The target is ribosomal protein S18 acetylase RimI from Pseudomonas.

Target sequence: MNTNLSFRPVRDDDLPAICTFAHTPEELYFLAPRARFPLDVDQLATSIAQRSDSSVVCRGDQVLAFANIYKREQGACYVGNVAVAPQARRQGVARFLMQQMARLASEHHAASEMRVSCFNSNAAGLLLYSRLGYTPFALEERLDQRQQPIVLIHLRLPLAD

Starting binder sequence: MKYEGDFIVKIRDENGIYTNEFRLSEEKKKEIVEIFRKLPNEDEEEAKKLIEKLEEIVRELRQ

Backbone model:
Amino acid sequence: MNTNLSFRPVRDDDLPAICTFAHTPEELYFLAPRARFPLDVDQLATSIAQRSDSSVVCRGDQVLAFANIYKREQGACYVGNVAVAPQARRQGVARFLMQQMARLASEHHAASEMRVSCFNSNAAGLLLYSRLGYTPFALEERLDQRQQPIVLIHLRLPLAD
Amino acid sequence: MKYEGDFIVKIRDENGIYTNEFRLSEEKKKEIVEIFRKLPNEDEEEAKKLIEKLEEIVRELRQ
């Protein structure tokens, strides 16, 4: 359990830090497949404006993680743009982020289920979500920007009372 | 954990336009579910093997 972590809505002055979380085009693709590397404030602000509940995890004044809700349907909230600062990875920050997003979805949107989507080549994401109890329910095949097949795995987690 | 649903495969082109939809065979569905059931309990080396098997299943979607 990480002490001193906090969860709050994103603010404009958080955006420059969040833009640095993806260090490579591949990491950015897993986070925001339509974004242009490097992620910049204008691209991130556009995504925030098109989504809801963009939120950050902080330790003190340091922004460590970011996520938002991009779709709500039939009692499910879809969480995306999930990113963790490289220096904060494997420290329980992503687990805390996803727990807080689930609480927000339940309390603010009456959600009974969380959903996430993760590319099949994103090993870190697959491990994270499986360890959080997410289970697969659908696949979506796409062509990536190099016209190569890639698969998006759709995962769900029922929310308990 | 109990899984529900049909595991529908959705196919999108390079512009994000939905072009086709299939159901996975029950065999492939069970393989994917079993991989995710095992992942949380495996060390990093075994987890890599499970993810590689998932990639193999995904490649079969193109046949």

All structures and outcomes here are computed, so each verdict reflects how a predicted interface scores, with nothing measured in an assay.

## Mutant 1

What do I11M and L54K do to the starting binder, the first template?

Result: Predicted affinity decreases, and the template stays. M11 gains contact with target E141, while K54, in the second helix, still lies against target I153. Placing a charge beside that nonpolar side chain is a plausible cost, though neither mutation is tested alone.

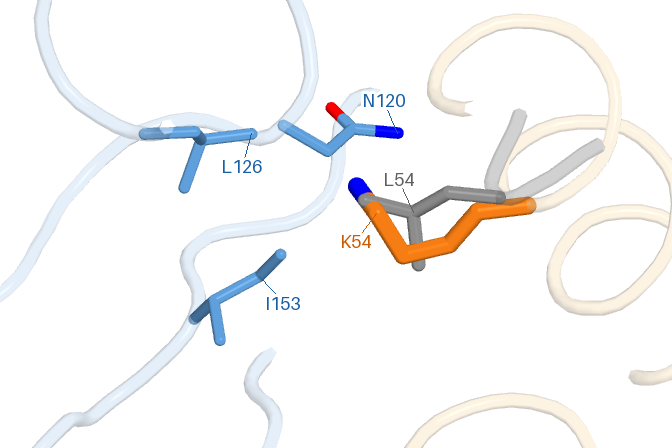
L54K near target N120, L126 and I153, with the old side chain gray, the new one orange and target residues blue. Dashes in these pictures mark polar contacts in a single prediction; a bond that most other predictions lack is treated as absent in the text.

## Mutant 2

How does the binder fare with L39W and V58N, one in each helix?

Result: It is far less likely to bind, by the model, and is set aside. In the template, L39 rests on target S130 and V58 on target V151. The mutant cannot be placed reliably, so crowding by tryptophan and lost nonpolar contact at asparagine remain guesses.

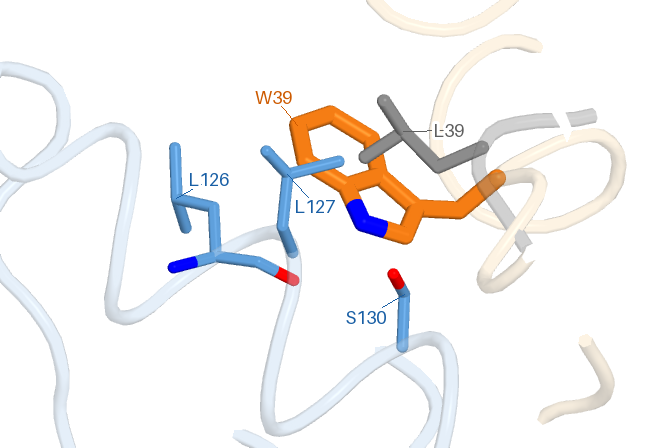
L39W overlaid on the template's pose, with target L126, L127 and S130.

## Mutant 3

What follows from V9A in the strand and R62N in the second helix?

Result: The pair is predicted to be harmless, but is not kept. Alanine hardly reaches target L139, which valine touched, and position 62 trades contact with target P149 for a hydrogen bond to target E141. Losses and gains may cancel.

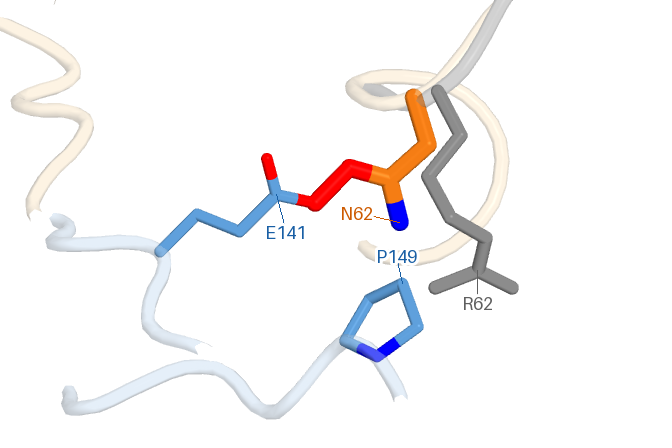
R62N with target E141 and P149.

## Mutant 4

Do the smaller side chains of I8V and L39S matter?

Result: The mutant is inferior by the score and is dropped. V8 keeps the backbone hydrogen bond to target L139, but S39 loses leucine's contact with target S130, and binder F36 leaves target I153. Looser packing along the first helix may be responsible.

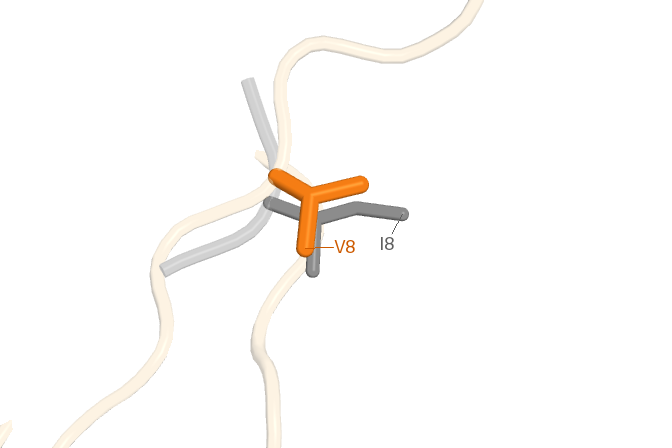
I8V, with no target residue near enough to draw.

## Mutant 5

What happens when F7A removes one aromatic ring and I51F adds another?

Result: The exchange is predicted to be harmful, so the template stands. In the opening loop, A7 gives up most of the contact with target P136 and F137. F51 adds contacts with target N120 and I153, but binder F36 loses target L126. The gains apparently fail to cover the losses.

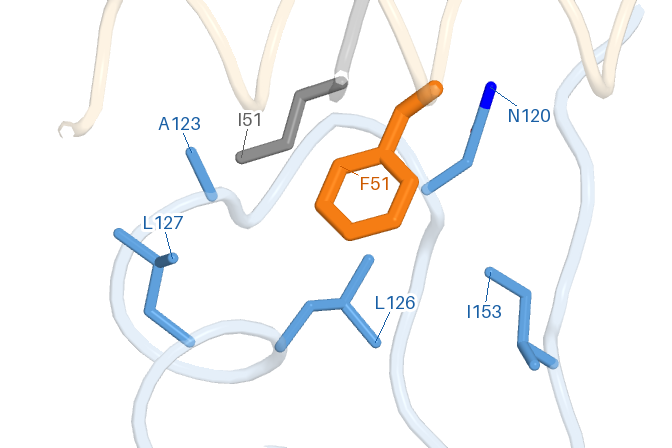
I51F among target N120, A123, L126, L127 and I153.

## Mutant 6

How do two glutamate replacements, E42L and E55L, affect the design?

Result: Predicted affinity increases, and this becomes the template. Loop position 42 bonds to target R131 through the backbone with either residue. E55 only grazed target N120 and S121, whereas L55 settles on target P149, I150 and V151. Covering this nonpolar patch is the likelier explanation, although the mutations are not separated.

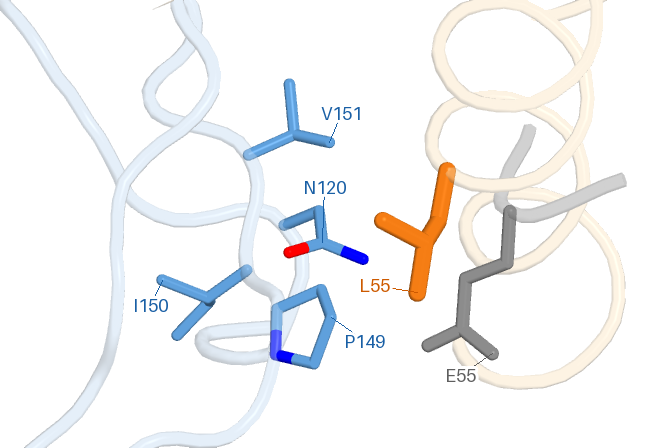
E55L with target N120, P149, I150 and V151, the old binder overlaid on the new pose.

## Mutant 7

What comes of adding K10I and I51L?

Result: They are predicted to be advantageous, and both are carried forward. I10 preserves the strand's backbone bonds to target L139 and E141. L51 stays on target A123 and L126 and gains a backbone hydrogen bond to target N120. That bond, or isoleucine's preference for strands, may contribute.

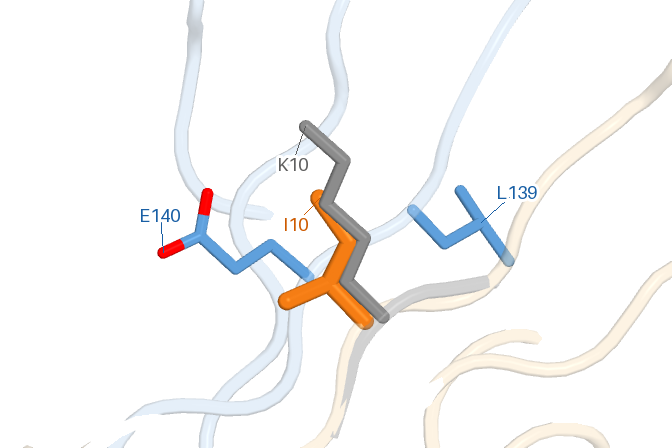
K10I beside target L139 and E140.

## Mutant 8

How does the template respond to F7E and F36Y?

Result: The pair is predicted to be severely damaging and is discarded. E7 largely abandons target residues P136 to L139. Y36, in the first helix, hydrogen-bonds to the backbone of target S130 and Y134 but leaves target I153, while binder L39 loses target L126 and L127. New polar bonds seem a poor substitute for this nonpolar packing.

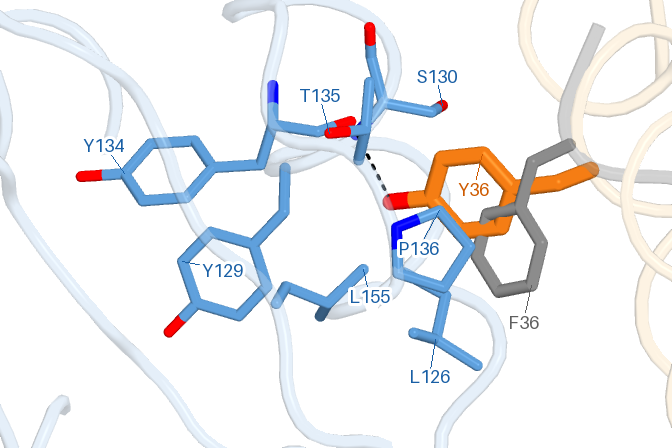
F36Y with target L126, Y129, S130, Y134, T135, P136 and L155.

## Mutant 9

What is the effect of I11L with K48Q?

Result: Predicted affinity is essentially unchanged, and the template remains. L11 makes firmer contact with target E141, to no evident benefit. Position 48 only skims target A123 as either lysine or glutamine, so little seems at stake there in this pose.

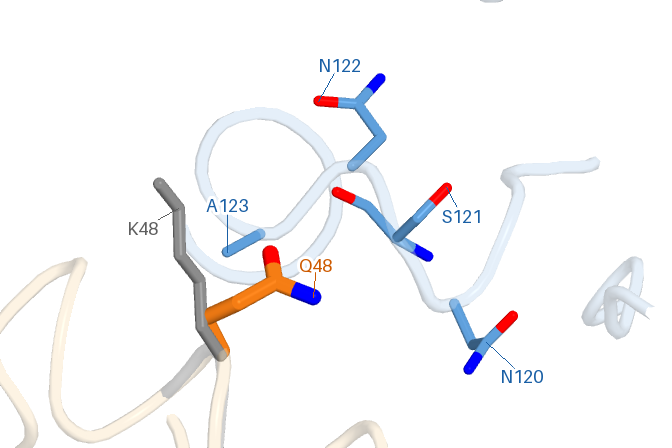
K48Q near target N120, S121, N122 and A123.

## Mutant 10

What about D43Q and E44D, where the loop enters the second helix?

Result: By the model, this mutant is less likely to bind, and it is not retained. Position 43 loses a faint contact with target L127. The shorter D44 keeps the salt bridge to target R90 but no longer rests on target A124, and binder L39 loses target L126. Reduced packing may explain the decline.

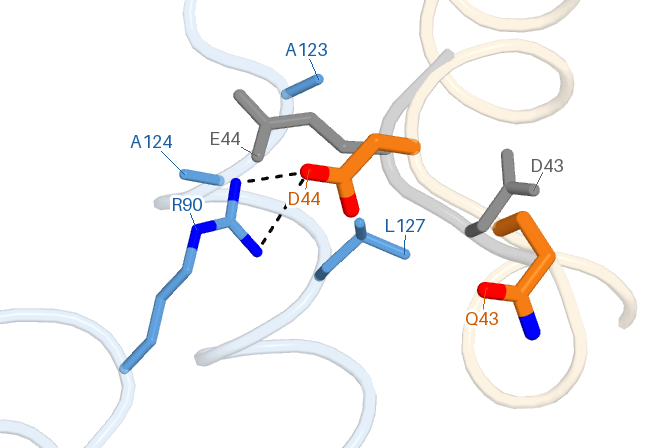
E44D and D43Q with target R90, A123, A124 and L127.

## Mutant 11

Where do F7V and R12K leave the design?

Result: They are predicted to be tolerated, without displacing the template. V7 still covers target P136, F137 and A138, though not L139, and K12 maintains the salt bridge to target E140. Each seems to preserve enough of the original chemistry.

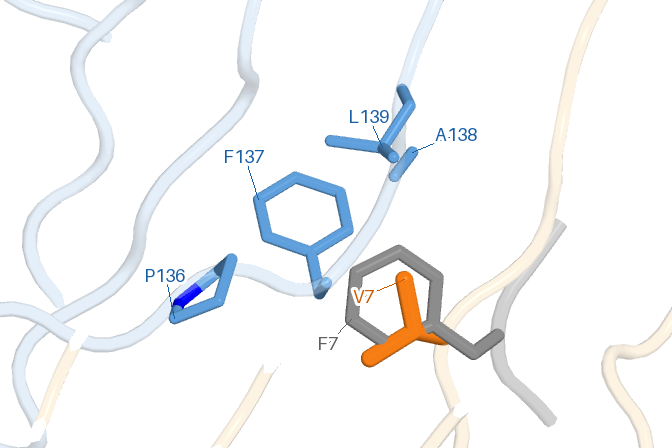
F7V against target P136, F137, A138 and L139.

## Mutant 12

How do E14S and L51H compare with the template?

Result: The mutant is inferior by the score and goes no further. Loop residue S14 gains contact with target L143. H51 adds a hydrogen bond to target N120 but leaves target A123 and L126, suggesting that leucine's nonpolar contacts are worth more.

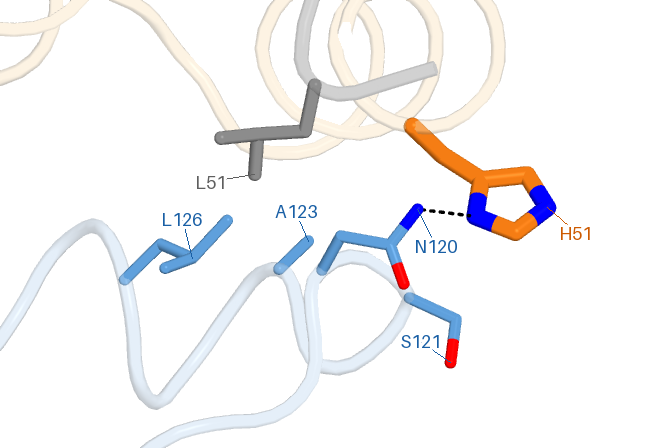
L51H with target N120, S121, A123 and L126.

## Mutant 13

Do D43E and R59M make a difference?

Result: Predicted affinity holds steady, and neither is adopted. Position 43 had little target contact to lose. Methionine at 59 lies on target P149 as arginine did, so that contact appears not to need a charge.

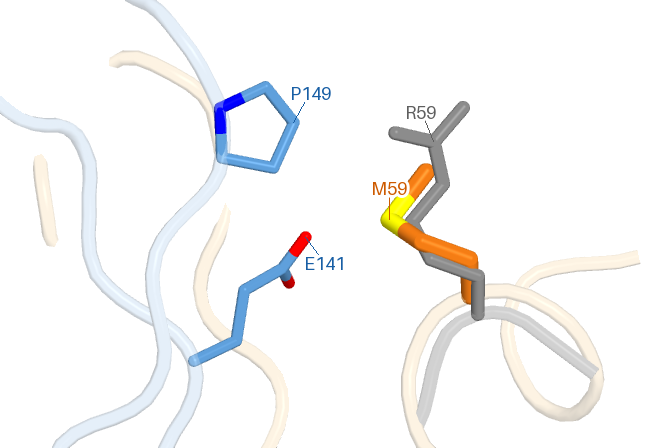
R59M near target E141 and P149.

## Mutant 14

What do I8P and R12I do at the two ends of the strand?

Result: Together they are predicted to be helpful, giving a new template. The pose shifts, and position 8 moves its backbone bond from target L139 to E141. I12 gives up arginine's salt bridge to target E140, escapes the like charge of target R142, and lies on target P136 and F137, pairing with the F137 backbone.

Binder F7 vacates that patch, while binder I10 and F36 gain packing on target L139. The strand appears to pair in the opposite direction, and neither mutation can take sole credit.

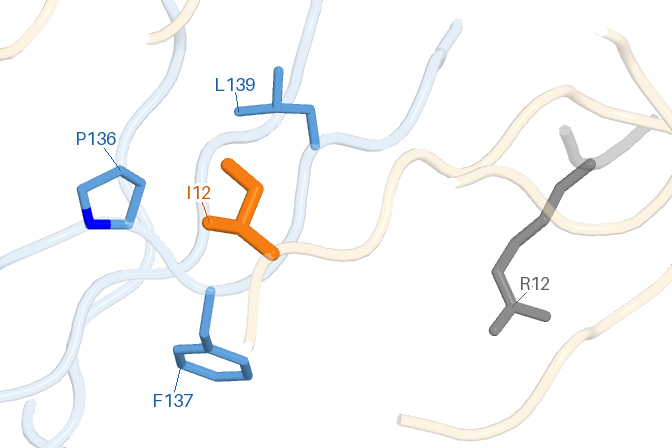
R12I with target P136, F137 and L139, the old binder overlaid on the new pose.

## Mutant 15

How do the charge-preserving mutations E52D and R62K fare in the second helix?

Result: They are predicted to be harmless, and the template is unchanged. Position 52 remains at the fringe of target N120. K62 loses arginine's salt bridge to target E141, which seems dispensable, perhaps because binder P8 now rests against that glutamate.

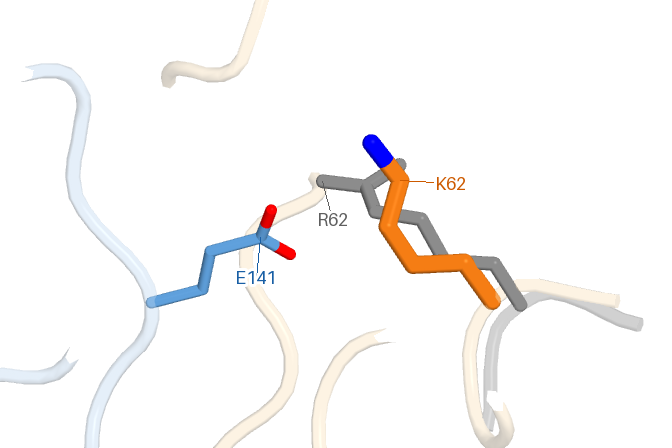
R62K beside target E141.

## Mutant 16

What do I11L and K48Q do on the current template?

Result: This time predicted affinity decreases, and the pair is left out. Position 11 only brushes target F137 and A138 with either residue. K48, however, now sits against target A123, and glutamine weakens that contact. This may be why a previously neutral pair carries a cost.

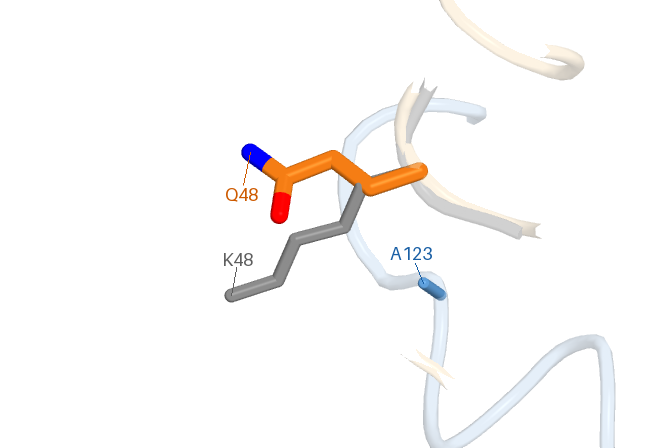
K48Q beside target A123.

## Mutant 17

What happens when F36L is combined with E44D?

Result: The mutant is far inferior by the score and is rejected. The pose shifts, with L36 keeping target P136 but losing target L139 and I153. D44 leaves target A124, and binder P40 detaches from target R131. Leucine may be too small to replace the ring, though E44D also appears in an earlier harmful pair.

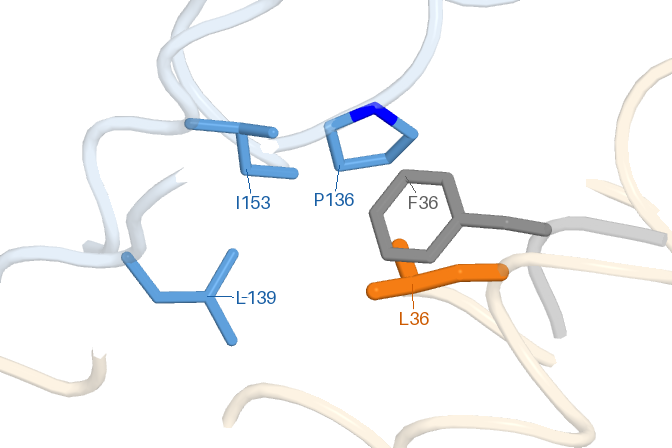
F36L with target P136, L139 and I153.

## The final design

Mutant 14 is the best overall and is far superior to the start by the score. It carries I8P, K10I, R12I, E42L, I51L and E55L.

Final sequence: MKYEGDFPVIIIDENGIYTNEFRLSEEKKKEIVEIFRKLPNLDEEEAKKLLEKLLEIVRELRQ

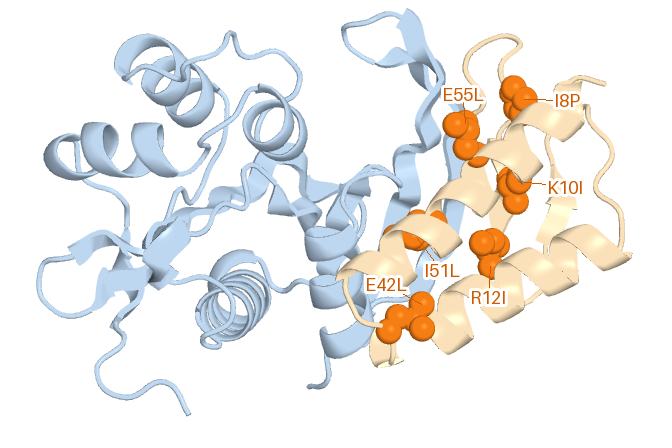
The final complex, with the target pale blue, the binder pale orange and side chains that differ from the start as orange spheres.

## What does this target want from a binder?

The predictions favor backbone pairing with target F137, L139 and E141, supplied by binder I12, I10 and P8, with nonpolar side chains along that stretch. In the first helix, they favor phenylalanine at 36 against target P136, L139 and I153, and leucine at 39 against target L126, L127 and S130. In the second, they favor aliphatic residues at 51, 54, 55 and 58, covering target A123, L126, I153 and P149 to V151. At the edge, binder E44 and K48 seem worth keeping for their reach to target A124 and A123, while positions 52, 59 and 62 tolerate the replacements tried.

Because the mutations come in pairs, these preferences are inferences. They argue against polar or charged residues on the nonpolar face, even when hydrogen bonds result, and against substantial size changes at binder positions 36 and 39.